Mutating a nanobody against an Emticicia DUF4286 family protein

Target, a DUF4286 family protein from Emticicia: MLIFNITFNVESRISEQWIKWMKTNFIPVALETKLPKDIKVMRLLNEKENEDKTYAFQFHFKNMEDFMQFEMQHRERISDRYQMLFRGKLVEFTTLLQEV

Starting nanobody, numbered sequentially along the chain: DVQLVESGGGLVQPGGSLRLSCAASGFTDSIIIMGWFRQAPGKEREFIGAIKVSNGKTFYAVSVKGRFTISRDNSKNTLYLQMNSLRPEDTAVYYCAALVHDAATGNLIFYWGQGTLVTVSS

Predicted structure:
């Protein structure tokens, strides 16, 4: 089982608008591909006042095939949508994890 | 920073065999996974298989398991795809891919070759 994790650092003033949009538009579109089995969304709770907000989106894939197919066929298209809407207001960091 | 060059494509008869090569160059120490994809006429690009560079573990799509074998020459950063028992439906452009972990940014980046055509036909 693989987890593809995207950590977003998002400007505080647009973070509520952004997370609402991601849950309403990004997550359903990603799940509609039928490649990730689930997507868990987490928020960092230990943030200082006036800090940007940090969210983790954890995509659960059954195997390497589903992850590679998702990255090749869908990731850019889906990511372009939020990059267009929130240009310059977020930064992302990605990792790939395997259960040991 | 990583370049991938495929070779070995061509015309082959049904039941035949063909071996594809993919030479990786540039900053190849950051490659964590190499793999093969293909795109048949009128179809989406599909995953064939991959190899994890650190330990040589291989992964295959169900559609090719048992007929195709992925291997890597550790000394030359060359990925191979051995294709046996070829069928007309294996006709496609075959792409080499490398998944690279950029330690400076922490992001995963795919690099692609230009593709090599395999035609399985009488």
């Amino acid at each position: 089982m693989l987890i593809f994790n995207i950590t977003f650092n998002v400007e505080s003033r647009i973070s509520e608008q952004w997370i609402k949009w991601m849950k309403t538009n990004f997550i359903p579109v990603a799940l509609e591909t039928k490649l990730p089995k689930d997507i868990k969304v987490m928020r960092l709770l230990n943030e200082k006042e006036n800090e940007d907000k940090t969210y983790a989106f954890q995509f659960h894939f059954k195997n390497m095939e589903d992850f590679m197919q998702f990255e090749m066929q869908h990731r850019e298209r889906i990511s372009d949508r939020y990059q267009m809407l929130f240009r310059g207001k977020l930064v992302e960091f990605t990792t790939l994890l395997q259960e040991v | 920073d990583v370049q991938l060059v495929e070779s070995g494509g061509g015309l082959v008869q049904p039941g035949g065999s063909l071996r594809l090569s993919c030479a990786a160059s540039g900053f190849t120490d950051s490659i964590i996974i190499m793999g093969w994809f293909r795109q048949a006429p009128g179809k989406e690009r599909e995953f064939i298989g991959a190899i994890k560079v650190s330990n040589g573990k291989t992964f295959y799509a169900v559609s090719v398991k048992g007929r195709f074998t992925i291997s890597r020459d550790n000394s030359k950063n060359t990925l191979y795809l051995q294709m046996n028992s070829l069928r007309p439906e294996d006709t496609a452009v075959y792409y080499c891919a490398a998944l690279v972990h950029d330690a400076a940014t922490g992001n995963l980046i795919f690099y692609w070759g230009q593709g090599t055509l395999v035609t399985v036909s009488s």

Every gain, loss or lack of change in binding described here, like every structure, is computed rather than measured.

1. Q: In the nanobody's CDR3 loop, Thr105 grazes target Phe93, and Phe110 rests against target Met68 and Glu71. What happens with isoleucine in place of Thr105 and arginine in place of Phe110? A: The pair is predicted to improve binding greatly, and this variant becomes the current lead. Ile105 only brushes the target, while Arg110 forms a salt bridge with target Glu71 and lies against Met72 and Glu76, although the like-charged Arg75 is close. Charge pairing probably helps, but this variant alone cannot separate the mutations.

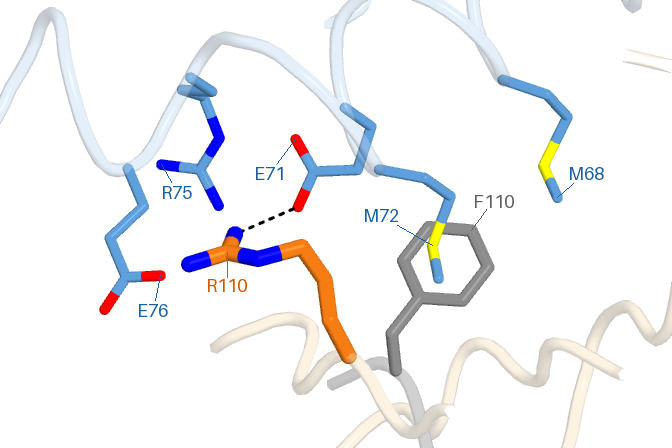
Arginine (orange) in place of Phe110 (gray), with target Met68, Glu71, Met72, Arg75 and Glu76 in blue. Dashes in these pictures mark polar contacts in a single prediction; the description keeps to bonds found in a majority of the models.

2. Q: What about serine in place of the binder's Arg110, the partner of target Glu71? A: This is predicted to impair binding, so arginine stays. Ser110 keeps contact only with target Met72. Short and uncharged, it cannot form the salt bridge, which likely accounts for the loss.

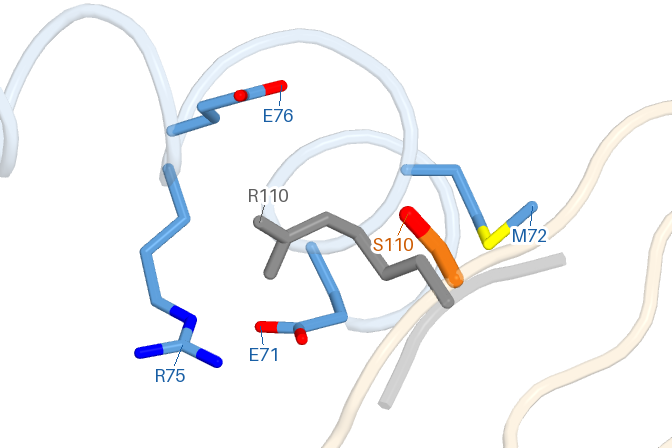
Serine in place of Arg110, with target Glu71, Met72, Arg75 and Glu76.

3. Q: Leu99 in CDR3 sits against the target's helical residues Phe67, Met68, Glu71 and Met72. How does tryptophan in place of Leu99 fare? A: It is predicted to impair binding severely, and leucine is kept. No reliable bound structure emerges. The large indole ring may not fit where leucine already meets the helix.

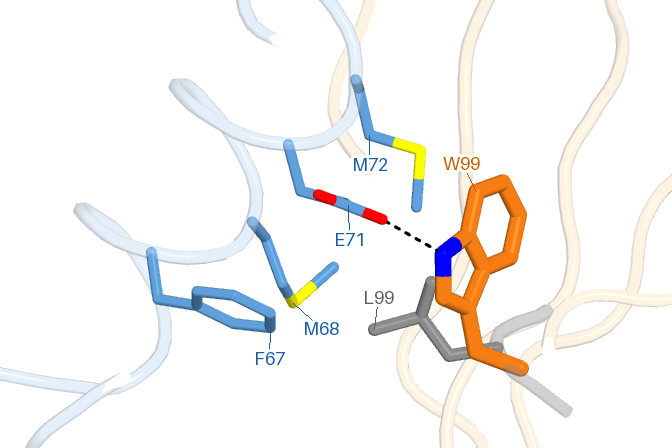
Tryptophan in place of Leu99, with target Phe67, Met68, Glu71 and Met72.

4. Q: Ala50 in CDR2 just reaches target Met64. What does arginine in place of Ala50 do? A: The mutation is predicted to impair binding sharply and is dropped. The nanobody cannot be placed with confidence, perhaps because a long, charged side chain is hard to accommodate beside this nonpolar patch.

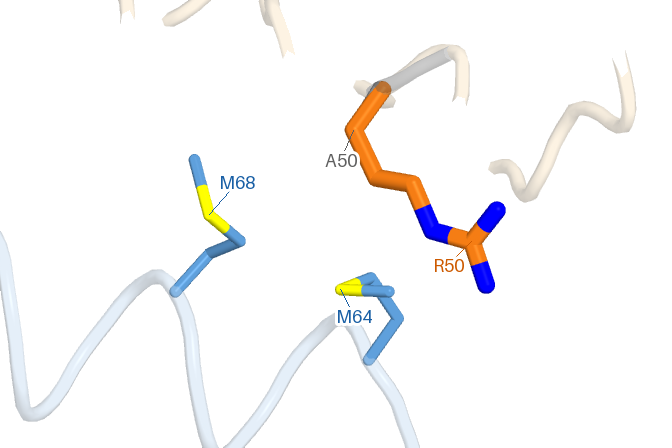
Arginine in place of Ala50, laid onto the earlier design's pose, with target Met64 and Met68.

5. Q: The binder's Arg110 touches target Glu71, Met72 and Glu76. What follows from asparagine in place of Arg110? A: Binding is predicted to be greatly impaired, so the current lead stands. Asn110 hydrogen-bonds to the side chain and backbone of Glu71, but binder Leu99 loses much of its contact with the helix. Neutral hydrogen bonds seem a poor substitute for arginine's charge and reach.

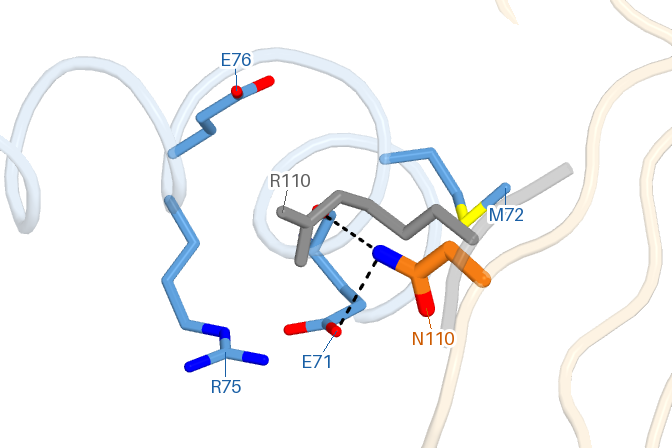
Asparagine in place of Arg110, with target Glu71, Met72, Arg75 and Glu76.

6. Q: In CDR3, Gly106 makes a backbone-to-backbone hydrogen bond with target Thr94, and Arg110 pairs with target Glu71. What about valine in place of Gly106 with glutamate in place of Arg110? A: Together they are predicted to impair binding severely, and neither is kept. There is no dependable pose to inspect. Repulsion between Glu110 and target Glu71 is plausible, though the valine may also contribute.

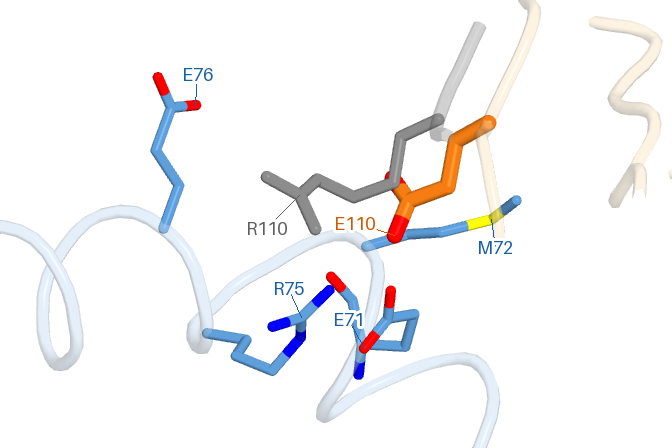
Glutamate in place of Arg110, with target Glu71, Met72, Arg75 and Glu76.

7. Q: And valine in place of the binder's Arg110, which lies along target Glu71, Met72 and Glu76? A: A large impairment of binding is predicted, leaving the current lead unchanged. The bound arrangement is uncertain, but a short, branched hydrocarbon presumably offers little to the target's glutamates.

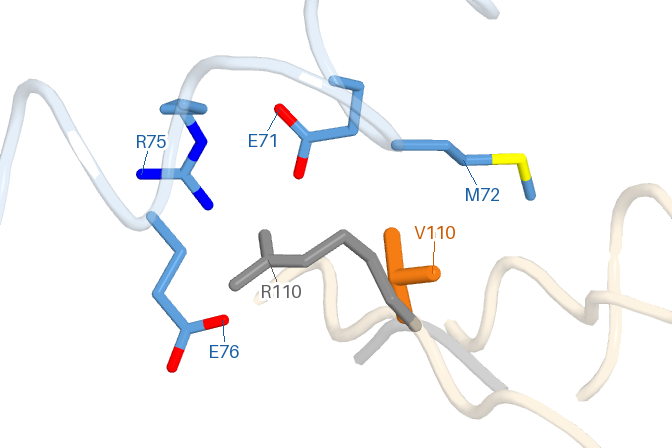
Valine in place of Arg110, with target Glu71, Met72, Arg75 and Glu76.

8. Q: Asn107 in CDR3 hydrogen-bonds to a target strand at Glu92 and Thr94, while Arg110 pairs with target Glu71. What comes of glutamine in place of Asn107 and phenylalanine in place of Arg110? A: The combination is predicted to impair binding heavily and is set aside. It yields no trustworthy pose. Losing the salt bridge is a likely factor, but the effects are not separated here.

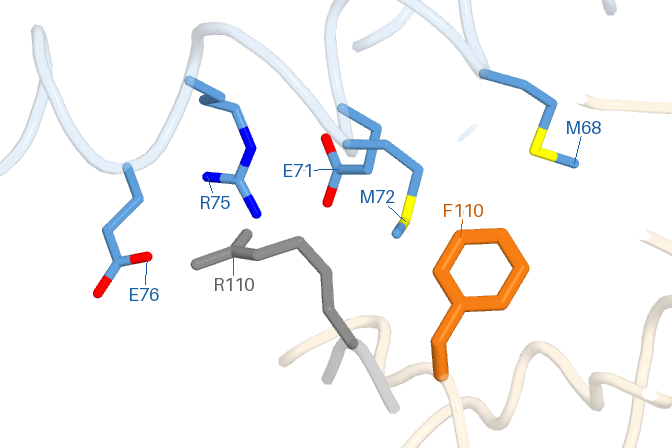
Phenylalanine in place of Arg110, with target Met68, Glu71, Met72, Arg75 and Glu76.

9. Q: Lys52 in CDR2 makes glancing contact with target Gln98. What is the effect of glutamine in place of Lys52? A: It is predicted to improve binding, and Gln52 joins Ile105 and Arg110 in the current lead. The new side chain only skims target Met64 and Gln98. A neutral amide may suit this spot better than a charge, but the contacts do not explain the gain.

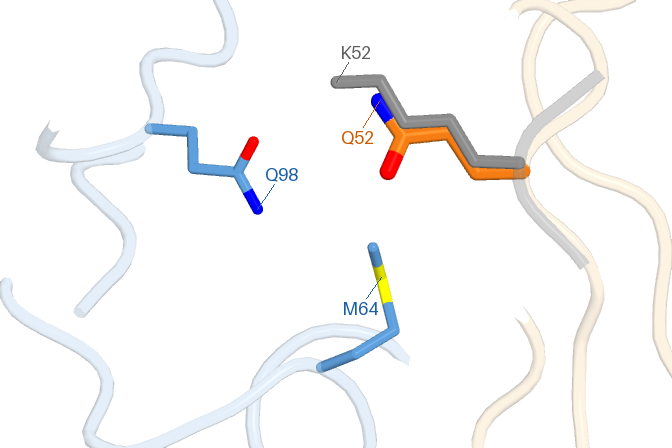
Glutamine in place of Lys52, with target Met64 and Gln98.

10. Q: Phe59 in CDR2 leans on target Met64. How does leucine in place of Phe59 turn out? A: Leucine is predicted to impair binding greatly, so phenylalanine remains. The nanobody shifts: Leu59 meets target Met68 and Gln69, and binder Ile33 leaves Met64 and picks up Met72. The aromatic ring may help hold the binder in position along the helix.

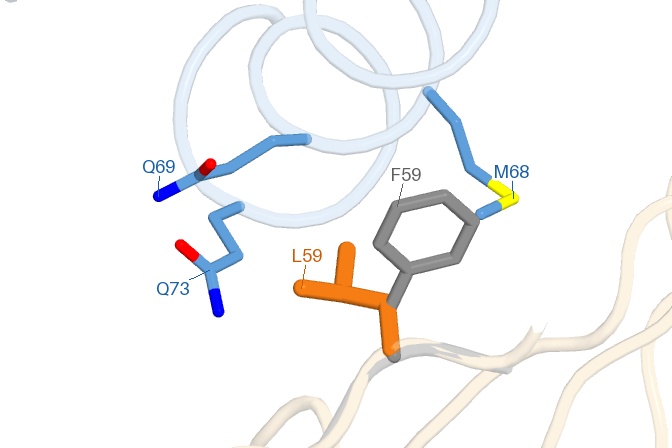
Leucine in place of Phe59, with the old binder laid onto the new pose beside target Met68, Gln69 and Gln73.

11. Q: The binder's Leu99 covers target Phe67, Met68, Glu71 and Met72, and its Arg110 pairs with Glu71. What about phenylalanine in place of Leu99 and aspartate in place of Arg110? A: These mutations are predicted to impair binding severely and are discarded. Phe99 retains only Met68 and Glu71, while Asp110 brings a negative charge close to Glu71. Repulsion and poorer packing could both matter.

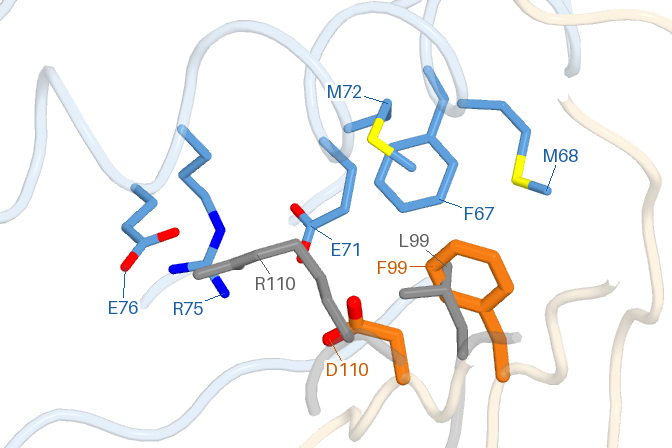
Phenylalanine in place of Leu99 and aspartate in place of Arg110, with target Phe67, Met68, Glu71, Met72, Arg75 and Glu76.

12. Q: The current lead, now carrying Gln52, still uses Asn107 at target Glu92 and Thr94, and Arg110 at target Glu71. What do glutamine in place of Asn107 and phenylalanine in place of Arg110 do here? A: They are predicted to impair binding, less drastically than before, and are not adopted. Gln107 hardly contacts the strand, and Phe110 meets target Met68 and Glu71 without a salt bridge. Lost polar interactions at either site could be responsible.

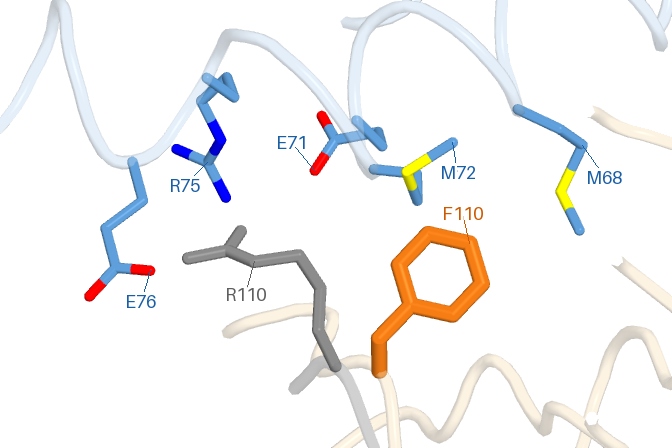
Phenylalanine in place of Arg110, with target Met68, Glu71, Met72, Arg75 and Glu76.

13. Q: Leu108 in CDR3 touches target Phe4 and hydrogen-bonds through its backbone to Thr94, while binder Arg110 pairs with target Glu71. What happens with glutamate in place of Leu108 and tyrosine in place of Arg110? A: The prediction is greatly impaired binding, and the current lead holds. No convincing complex forms in the model. Putting a charge beside Phe4 and removing the salt bridge may each be costly.

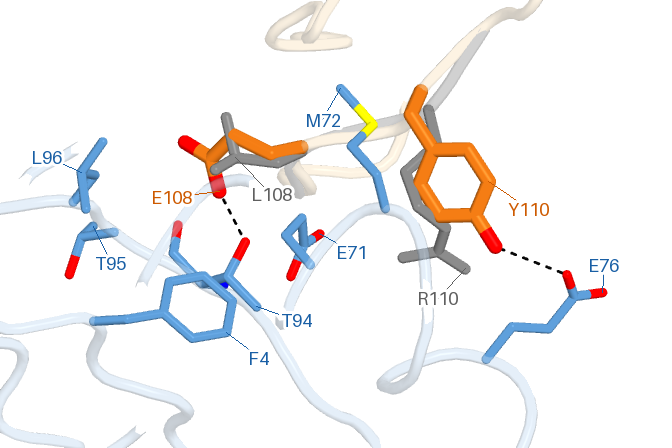
Glutamate in place of Leu108 and tyrosine in place of Arg110, with target residues including Phe4, Glu71, Met72 and Thr94.

14. Q: What about glutamate in place of the binder's Leu99, which nestles among target Phe67, Met68, Glu71 and Met72? A: Glutamate is predicted to impair binding sharply and is not kept. Of those neighbors it contacts only Glu71, apparently trading hydrophobic packing for repulsion between like charges.

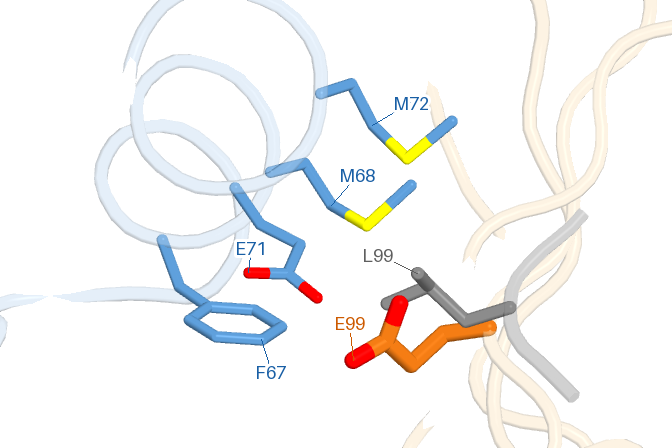
Glutamate in place of Leu99, with target Phe67, Met68, Glu71 and Met72.

15. Q: The binder's Gly106 bonds to target Thr94, backbone to backbone. What does leucine in place of Gly106 do? A: It is predicted to leave binding about the same, so glycine stays. Leu106 preserves the hydrogen bond and adds contact with target Phe93, while binder Gln52 gains a hydrogen bond to target Gln98. The backbone seems to matter more here than the side chain.

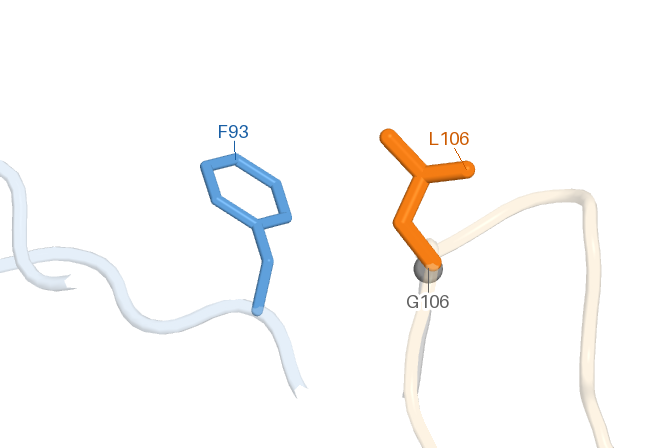
Leucine in place of Gly106, with target Phe93.

16. Q: In CDR3, Ala97 lightly contacts target Met72, and Arg110 pairs with target Glu71. How do tyrosine in place of Ala97 and serine in place of Arg110 fare? A: Jointly they are predicted to impair binding severely, and both are dropped. Tyr97 reaches target Met68 and Ser110 hydrogen-bonds to Glu71, but binder Leu99 loses both those residues. Serine alone cost less in an earlier lead, so crowding by tyrosine may add to the damage.

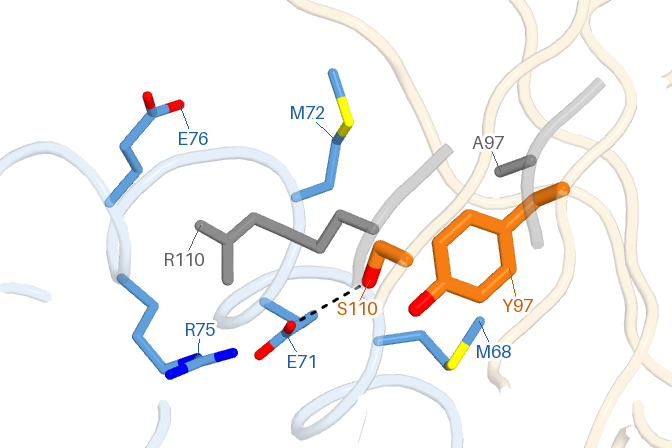
Tyrosine in place of Ala97 and serine in place of Arg110, with target Met68, Glu71, Met72, Arg75 and Glu76.

17. Q: The binder's Arg110 spans target Glu71, Met72 and Glu76. What does the original phenylalanine in place of Arg110 do on its own? A: The reversal is predicted to impair binding greatly, so arginine is retained. Phe110 settles against target Met68 and Glu71, which binder Leu99 no longer engages. Because Ile105 is still present, this points to arginine as the main source of the first variant's gain.

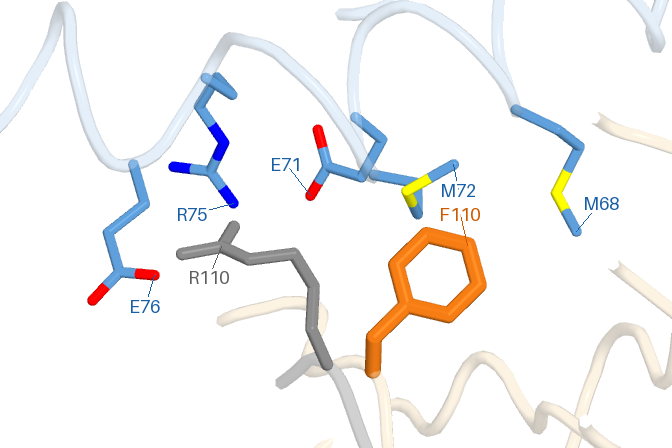
Phenylalanine in place of Arg110, with target Met68, Glu71, Met72, Arg75 and Glu76.

18. Q: In CDR3, Arg110 pairs with target Glu71, and Tyr111 grazes target Met72. What follows from tyrosine in place of Arg110 and proline in place of Tyr111? A: Binding is predicted to be heavily impaired, and the variant is set aside. Tyr110 hydrogen-bonds to Glu71, Pro111 has no lasting target contact, and binder Leu99 loses much of its packing. The missing charge may be to blame, and proline could also distort the loop.

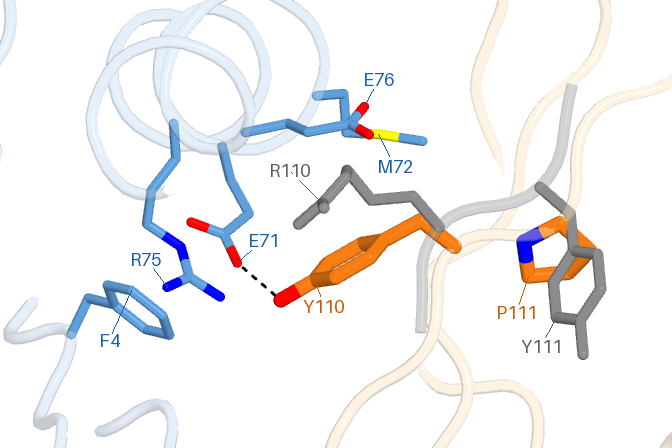
Tyrosine in place of Arg110 and proline in place of Tyr111, with target Phe4, Glu71, Met72, Arg75 and Glu76.

19. Q: The binder's Asn107 hydrogen-bonds to the backbone of target Glu92 and Thr94, and to the Thr94 side chain. What about lysine in place of Asn107? A: Lysine is predicted to improve binding and enters the current lead. It gives up those bonds and lies against Glu92, where opposite charges may attract, although no salt bridge is seen. Binder Gln52 also hydrogen-bonds to target Gln98, but that bond appeared in variants that brought no gain.

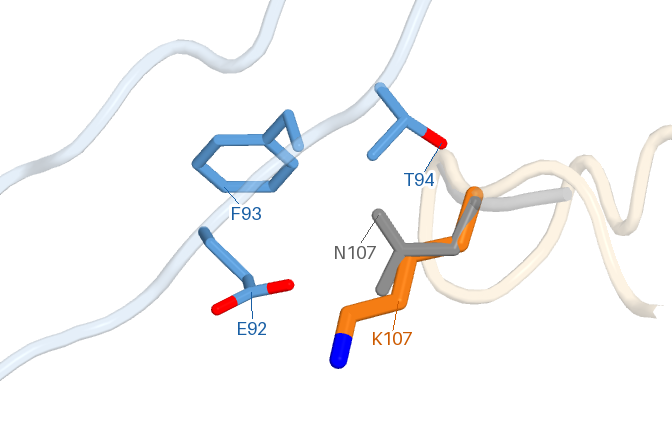
Lysine in place of Asn107, with target Glu92, Phe93 and Thr94.

The best design overall carries Gln52, Ile105, Lys107 and Arg110, and is predicted to bind far better than the starting nanobody, with a confidently modelled interface.

Final sequence: DVQLVESGGGLVQPGGSLRLSCAASGFTDSIIIMGWFRQAPGKEREFIGAIQVSNGKTFYAVSVKGRFTISRDNSKNTLYLQMNSLRPEDTAVYYCAALVHDAAIGKLIRYWGQGTLVTVSS

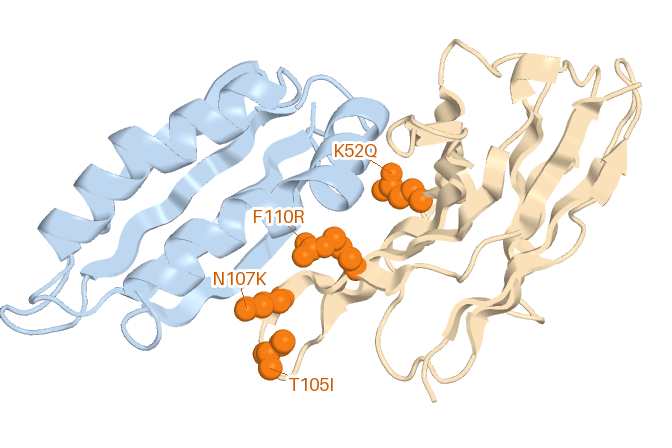
The final complex, with the target pale blue, the binder pale orange and the side chains that differ from the start as orange spheres.

The predictions favor a binder that covers the target's helical Met64, Phe67, Met68 and Met72 with hydrophobic side chains. Leucine suits binder position 99 and phenylalanine suits 59, supported by Ile33, Phe37, Phe47 and Trp112, which were never varied. The clearest preference is for arginine at 110, whose length and positive charge allow a salt bridge with target Glu71.

Along the target's strands, the favored binder keeps backbone hydrogen bonds from positions 106 and 108 to target Thr94, with Leu108 against target Phe4. Lysine is preferred to asparagine at 107, beside target Glu92, and glutamine to lysine at 52, near target Gln98. Position 106 accepts glycine or leucine, while the value of Ile105 was never isolated.

The predictions argue against replacing the binder's Arg110, putting tryptophan or glutamate at 99, shrinking Phe59 to leucine, or introducing arginine at 50. Tyrosine at 97, glutamate at 108 and proline at 111 are less certain hazards, since each was tried only alongside the loss of Arg110.